The surface that this nanobody covered on its target, the putative translation initiation inhibitor YjgF, was made of loops: one near the N-terminus, one further along the chain and one near the C-terminus. All structures and outcomes described here were predicted by computation, and no measurement of affinity backs them.

Target sequence: MSNRAAIHTDKAPAAIGPYSQAIKAGNTIYLSGQIPLDPATMTLVDGGIEAQARRVFENMAAVCKAAGGSLGDMVKLNLYLTDLANFEAVNEAMKEFFDAPYPARAAIGISQLPKGSLLEAEGIMVLGD

Starting nanobody: QVQLQESGGGLVQAGGSLRLSCAASGNSYAIYALGWYRQAPGKEREFVAAISRDGTTHYADSVKGRFTISRDNAKNTVYLQMNSLKPEDTAVYYCASIYGDYWGQGTQVTVSS

In silico complex, binder last:
């Protein structure tokens, strides 16, 4: 039997291309990047960084749930922002979605994200035994 | 420079068929995954279908089984075959870059009862 499984949920944006929403390998789940798309409409949510950050974490939460856990099982989070001036707003959104101990994290500024998103996030989830 | 040009819209009776085309040009990122959205008068724009260059497809629930998306990578052209059309399918149909921020001008599809 393969030691990897593709994770899929209709509660997160469809993966359109040669990738999965996440891959589970043993108890470790590698999540694809999430942008602030509404999974039902496949359009960016209205509002600024506050609305976009919430949508990103909601999408990640849906994938975590499909993998058998929750955002509380995230051990690593990579944040990609088109403008690091938005860093504090993303931190406030993280406080709404995560509890201590927080995942290990990187936050970097980048030139462009899909669909003109202000934020993309990816990470690694580890399920307990 | 990214360009998306729709064609094939028109008036059709309920139960009929239409085929939309979208000729795409531009950078490989912007045209890798292309699709269709639609907007009826007074409604929000909604997703219809998408296809990537590698052939991965995704459909809105409201069109599954009736619409088929396909592409000709040599021509960078995406097609939406719309069968069993209903008056509720009446809308302006937009070709769009799924991962870029690019949209066509739209083509009108009108389904009469």
């Amino acid at each position: 039997m393969s030691n990897r499984a593709a994770i899929h949920t209709d509660k997160a944006p469809a993966a359109i291309g040669p990738y999965s929403q996440a891959i589970k390998a043993g108890n470790t789940i590698y999540l694809s990047g999430q942008i602030p798309l509404d999974p039902a409409t496949m359009t960016l949510v209205d509002g600024g960084i506050e609305a976009q950050a919430r949508r990103v974490f909601e999408n990640m939460a849906a994938v975590c749930k499909a993998a058998g856990g929750s955002l509380g099982d995230m051990v690593k989070l990579n944040l990609y922002l088109t403008d690091l001036a938005n860093f504090e707003a993303v931190n406030e959104a993280m406080k709404e979605f995560f509890d201590a101990p927080y995942p290990a994290r990187a936050a970097i500024g980048i030139s462009q994200l899909p669909k003109g998103s202000l934020l993309e996030a990816e990470g690694i989830m580890v399920l307990g035994d | 420079q990214v360009q998306l040009q729709e064609s094939g819209g028109g008036l059709v009776q309920a139960g009929g068929s239409l085929r939309l085309s979208c000729a795409a040009s531009g950078n490989s990122y912007a045209i890798y995954a292309l699709g269709w959205y639609r907007q009826a008068p007074g409604k929000e724009r909604e997703f219809v279908a998408a296809i990537s260059r590698d052939g991965t497809t995704h459909y809105a629930d409201s069109v599954k089984g009736r619409f088929t998306i396909s592409r000709d990578n040599a021509k960078n052209t995406v097609y939406l075959q719309m069968n069993s059309l209903k008056p509720e399918d009446t809308a302006v149909y937009y070709c769009a870059s799924i991962y870029g921020d690019y949209w066509g001008q739209g083509t009108q599809v009108t389904v009469s009862s």

Residues are numbered sequentially along each chain, without an antibody numbering scheme. At the start, the binder's CDR2 lay along the target's Ala14 to Pro18, and CDR1 touched the target's Pro18 and Pro114. CDR3 made hydrogen bonds to the target's Ile16, Tyr19 and Lys115, while framework residues Tyr37 and Phe47 met the target's Met42. Each mutant was built from, and compared with, the best design so far, called the reference.

The Y32L change in CDR1 left predicted binding about the same. The binder's Tyr32 had rested against the target's Pro18, whereas the shorter leucine found no steady partner. Aromatic rings often stack well on proline, but this pairing seemed to contribute little. The starting design remained the reference.

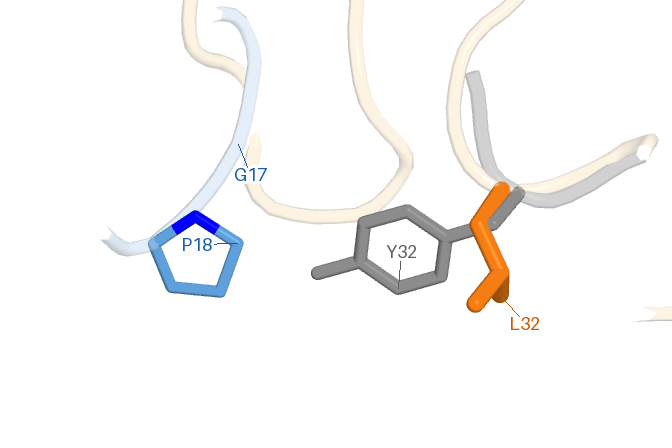
Y32L beside the target's Gly17 and Pro18, with the old side chain in gray, the new one in orange and target residues in blue. Throughout, dashed lines are the polar contacts of just the one model drawn; some don't hold up in repeat predictions, and the text doesn't count them.

With I98Y in CDR3, the mutant was about as likely to bind, by the model, and was not kept. The tyrosine retained the backbone hydrogen bond from position 98 to the target's Lys115, added one to the backbone of Ala14, and pressed against Ile16, Leu37, Met42 and Lys115. Next door, however, the binder's Tyr99 lost its packing on the target's Ile16 and its bond to Tyr19. Gains and losses may have cancelled.

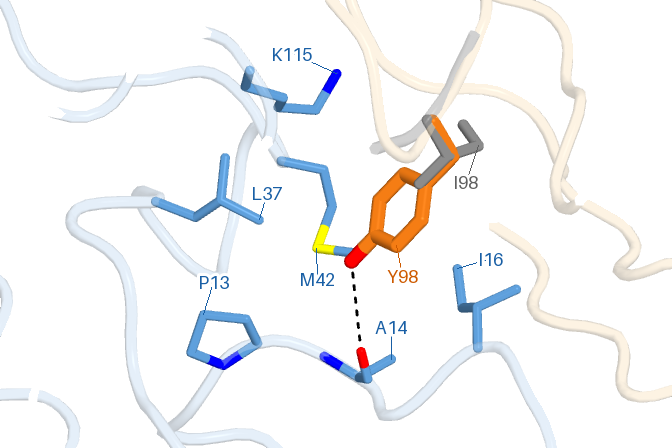
I98Y with the target's Ala14, Ile16, Leu37, Met42 and Lys115.

Combining S52G in CDR2 with G100K and D101Q in CDR3 was predicted to diminish binding. The new Lys100 and Gln101 formed hydrogen bonds to the target's Gln112 and the Lys115 backbone, respectively. But glycine, having no side chain, gave up most of Ser52's contact with the target's Ile16, and the binder's Tyr29 came away from Pro114. The added polar bonds apparently did not make up for the lost packing, and the mutant was dropped.

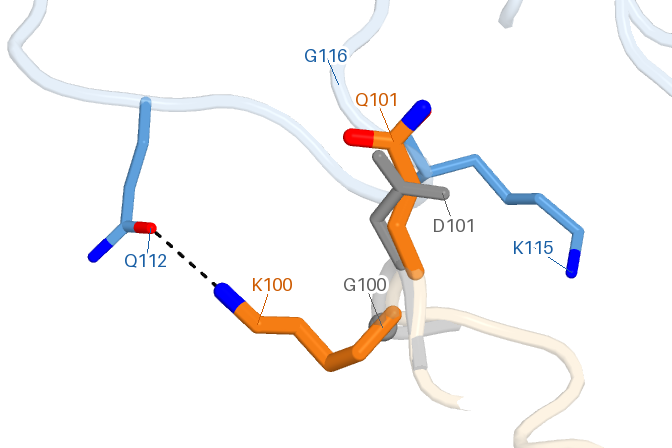
G100K and D101Q near the target's Gln112, Lys115 and Gly116.

The modelled interface improved when Y29F in CDR1 was paired with I98F in CDR3. Phe29 only grazed the target's Pro114, which the tyrosine had packed against. Phe98 settled on the target's Ile16 and Lys115, where isoleucine had offered just a backbone bond, and the binder's Tyr99 again lost its Ile16 packing and Tyr19 bond. Burying a nonpolar ring is a plausible source of the gain, although tyrosine at 98 had brought none and neither change was tested alone. This mutant became the reference.

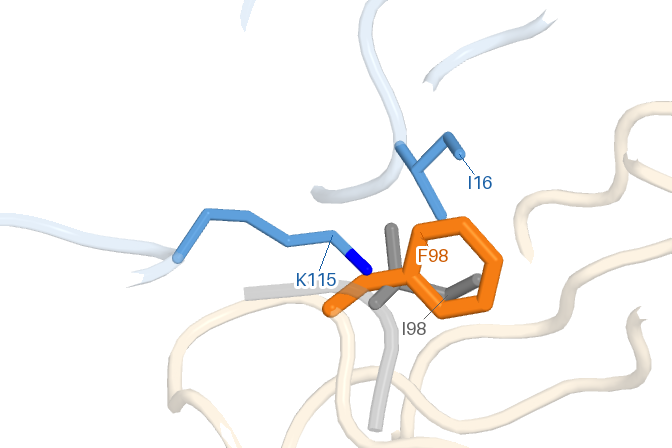
I98F with the target's Ile16 and Lys115.

A50I and T57I in CDR2, together with Y99W in CDR3, were expected to enhance affinity. The larger tryptophan kept the tyrosine's hydrogen bond to the backbone of the target's Ile16, packed against Ile16, Ile35 and Pro114, and bonded backbone to backbone with Lys115. Ile50 touched Ile16 as alanine had, and position 57 stayed out of contact. Elsewhere, the binder's Phe29 reached Pro114 and Phe98 gained Leu37 and a backbone bond to Lys115, while Tyr37, Ser52 and Ser97 each gave up an interaction. The contacts pointed to Trp99 bridging the target's loops, without proving it responsible. All three changes entered the reference.

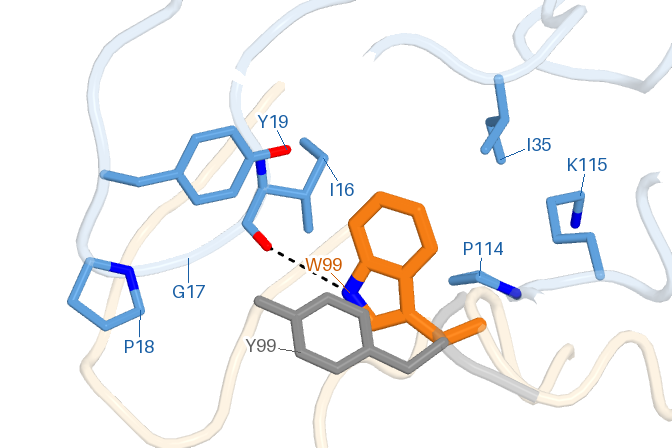
Y99W among the target's Ile16, Tyr19, Ile35, Pro114 and Lys115.

A mutant carrying S52L, D54N and T56P, all in CDR2, was far less likely to bind, by the model. Leu52 pressed more fully than serine on the target's Ile16 and Gly17, but the rest of the loop let go. Asn54 lost the aspartate's packing on Gly17 and Pro18, and Pro56, with no hydroxyl, lost the threonine's hydrogen bond to the Gly17 backbone. The binder's Ile50 and His58 also left Ile16 and Ala14, respectively. The reference stood.

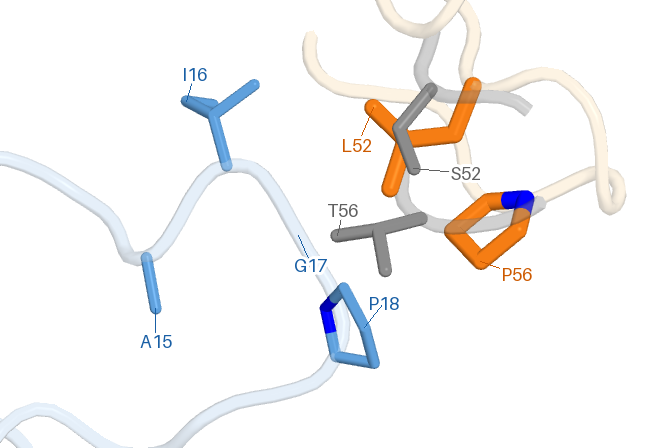
S52L and T56P along the target's Ala15 to Pro18.

Pairing S52L with D54W was predicted to diminish binding sharply, and neither change was kept. Both large side chains touched the target, Leu52 at Ile16 and Gly17, and Trp54 at Gly17 and Pro18. Yet the binder's unchanged Thr56 lost its bond to Gly17, Phe29 left Pro114 and Phe98 left Leu37. Extra bulk against this glycine-proline stretch may have shifted the binder, at a cost that a new bond from His58 to the target's Ala15 backbone did not repay.

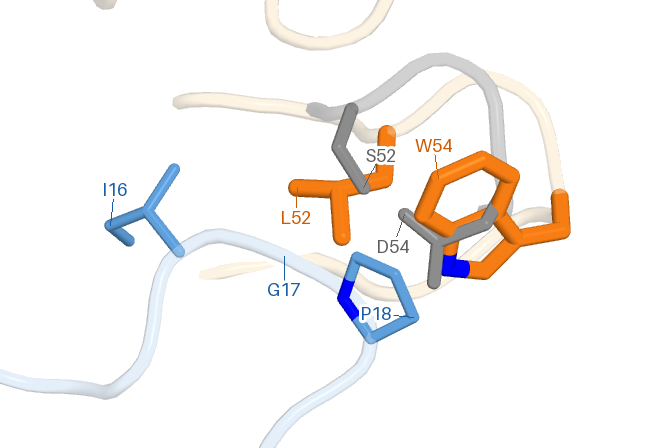
S52L and D54W facing the target's Ile16, Gly17 and Pro18.

Y32F in CDR1 with D101G in CDR3 made no clear difference to expected affinity, so the reference stayed. Phe32 kept the contact with the target's Pro18 and extended it to Gly17. Gly101 surrendered the packing and salt bridge that Asp101 had by then formed with the target's Lys115. Either that charge pair was worth little, as is common for exposed salt bridges, or new packing offset its loss.

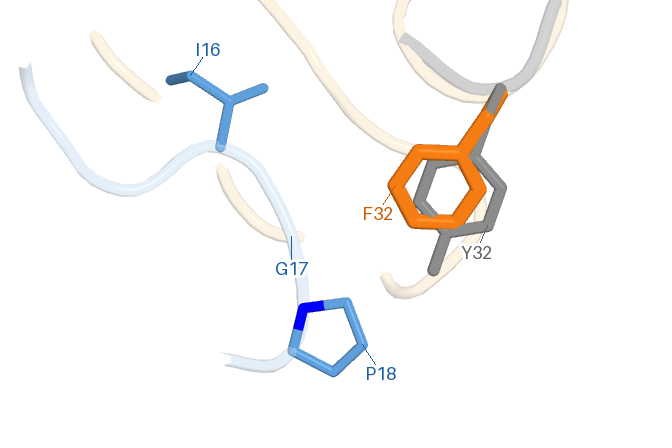
Y32F near the target's Ile16, Gly17 and Pro18.

On its own, Y32D was predicted to boost binding. The aspartate made no steady contact with the target, so the tyrosine's packing on Pro18 was simply gone. The binder's Ser52 regained the target's Ile16, while Trp99 lost its hydrogen bond to that residue's backbone. These contacts did not explain the gain, especially as leucine had earlier vacated Pro18 without benefit. Asp32 was carried into the new reference.

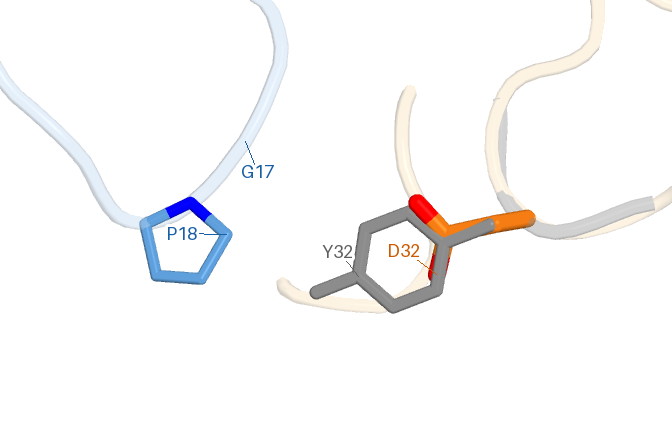
Y32D beside the target's Gly17 and Pro18.

The modelled interface held steady with I31L in CDR1 and S52A in CDR2, which were not adopted. Position 31 had no steady contact with either side chain, and Ala52 sat against the target's Ile16 much as serine had. This suggested that a small side chain was enough there, with or without a hydroxyl.

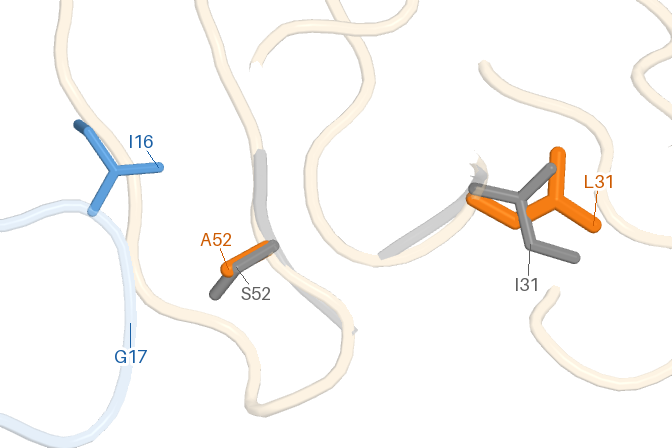
I31L and S52A with the target's Ile16 and Gly17.

F98V and D101Y, both in CDR3, were expected to reduce affinity greatly. Phe98 had been packed among the target's Ile16, Leu37, Met42 and Lys115, and the much smaller valine kept only the backbone bond to Lys115. Tyr101 still lay against that lysine but could not form a salt bridge. Since the bridge had been lost earlier with no net harm, the vacated hydrophobic space was the likelier cause. The mutant was discarded.

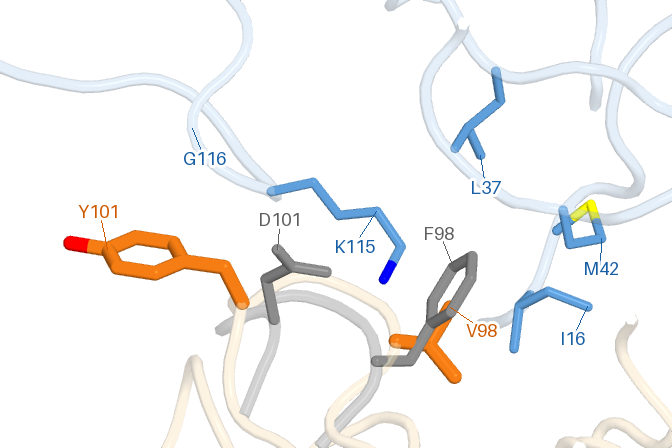
F98V and D101Y with the target's Ile16, Leu37, Met42 and Lys115.

When F98V was combined with S52T instead, the modelled interface deteriorated severely. Thr52 preserved the contact with the target's Ile16, but Val98 again lost all the ring's packing. The binder's Asp54 left Gly17 and Pro18, and Thr56 lost its bond to Gly17. The framework made new contacts, one of which brought the binder's Glu44 close to the target's like-charged Asp38. The pattern suggested a binder that had tilted without Phe98, though Thr52 may have contributed. The reference was retained.

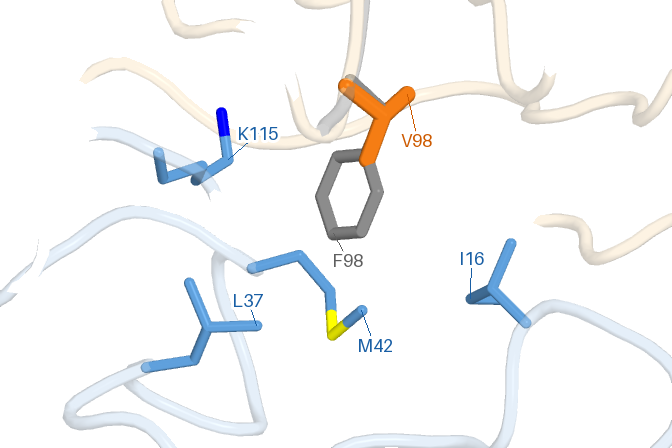
F98V with the target's Ile16, Leu37, Met42 and Lys115.

I31L in CDR1 plus G100A in CDR3 left the nanobody about as likely to bind, by the model. Neither position held a steady contact before or after, so these mild changes presumably had little to act on. They were not carried forward.

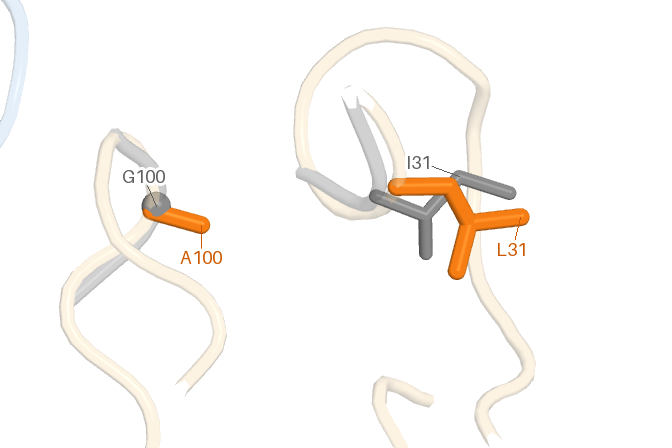
I31L and G100A, with no target residue near enough to be drawn.

The CDR2 pair I50T and T56V was predicted to diminish binding steeply. The smaller, more polar Thr50 hardly reached the target's Ile16, and the binder's Ser52 lost that contact too. Valine has nearly the shape of threonine and still packed on the target's Gly17, but it lacks the hydroxyl that had bonded to the backbone there. Either loss could have mattered, and the reference kept Ile50 and Thr56.

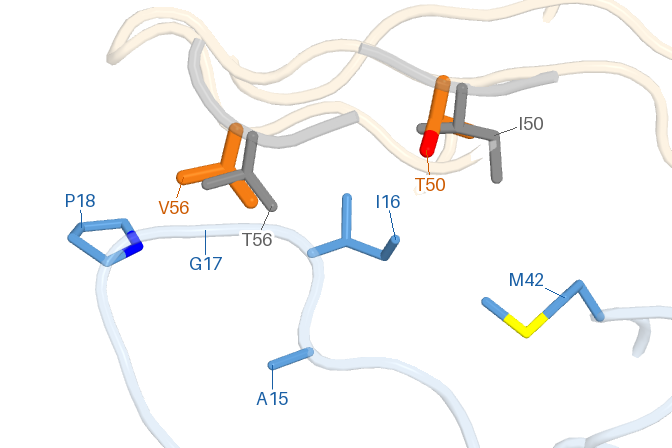
I50T and T56V with the target's Ala15 to Pro18 and Met42.

With F29I, T56S and D101W, one in each CDR, the mutant was far less likely to bind, by the model, and was set aside. The old residues had engaged the target's Pro114, Gly17 and Lys115, respectively. The mutant could not be placed reliably on the target, so its contacts offered no explanation, and whether serine could replace threonine remained open.

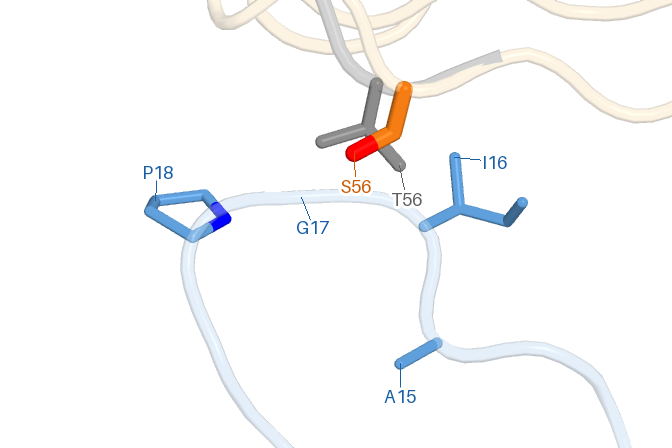
T56S near the target's Ala15 to Pro18.

The single change D54Q in CDR2 was expected to reduce affinity by a wide margin. The longer, neutral glutamine kept the aspartate's contact with the target's Pro18 but lost Gly17. The binder's Thr56 came off Gly17 altogether, hydrogen bond included, and His58 left Ile16. Asp54 therefore seemed to help seat its neighbours, perhaps by shaping the CDR2 turn, and it stayed in the reference.

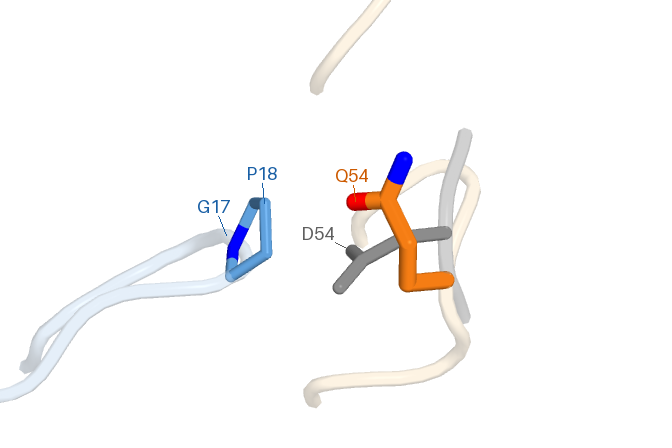
D54Q beside the target's Gly17 and Pro18.

Under T56D alone, the modelled interface deteriorated drastically, and the change was rejected. Asp56 still touched the target's Gly17 but made no hydrogen bond to it. The binder's Asp54 lost Gly17 and Pro18, and Phe98 lost Ile16. A carboxylate normally cannot donate a hydrogen bond as threonine does, and a negative charge so near Asp54 may also have disturbed the loop.

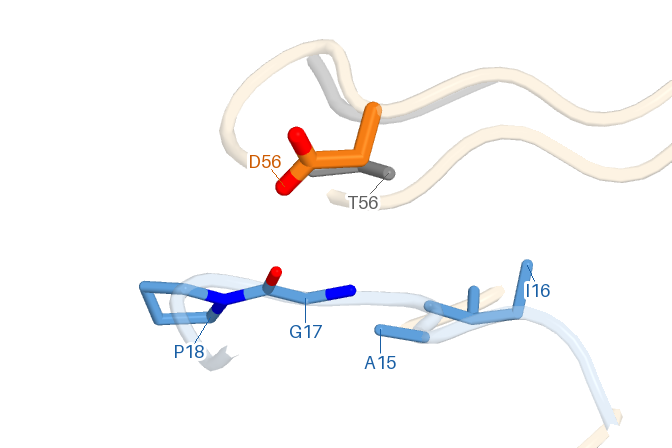
T56D along the target's Ala15 to Pro18.

The best design overall carried Y29F, Y32D, A50I, T57I, I98F and Y99W. It was far more likely to bind than the starting nanobody, by the model, and its interface was predicted with confidence.

Final nanobody: QVQLQESGGGLVQAGGSLRLSCAASGNSFAIDALGWYRQAPGKEREFVAIISRDGTIHYADSVKGRFTISRDNAKNTVYLQMNSLKPEDTAVYYCASFWGDYWGQGTQVTVSS

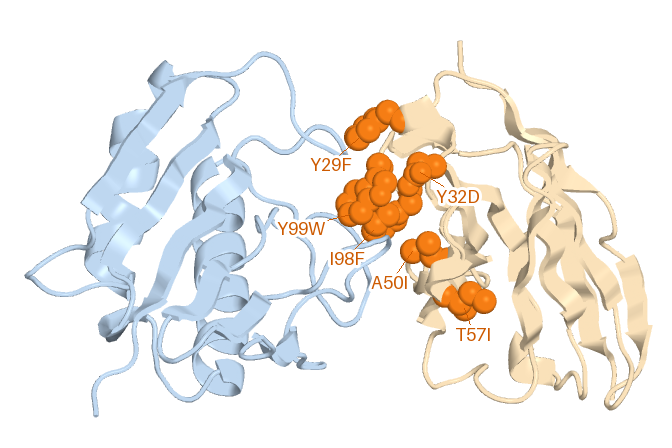
The final complex, with the target in pale blue, the binder in pale orange and the side chains that differ from the start as orange spheres.

Taken together, the predictions favored a binder that enclosed the target's Ile16 with mostly nonpolar side chains. In CDR3, that meant phenylalanine at 98, reaching Leu37 and Met42, and tryptophan at 99, reaching Pro114, both with backbone bonds to Lys115. The binder's Ile50 and His58 flanked the same isoleucine, Phe29 covered the target's Pro114, and Tyr37 and Phe47 held the loop around Met42.

Against the target's Gly17 and Pro18, the predictions favored compact CDR2 residues: serine or alanine at 52, aspartate at 54, and threonine at 56 with its bond to the target's backbone. Aspartate was preferred at 32 for unclear reasons, while mild changes at 31 and 100 were tolerated and the salt bridge from 101 appeared dispensable. The things to avoid, by the model, were shrinking Phe98, crowding CDR2 with bulky side chains, and replacing Asp54 or Thr56, even when the replacement still touched the target.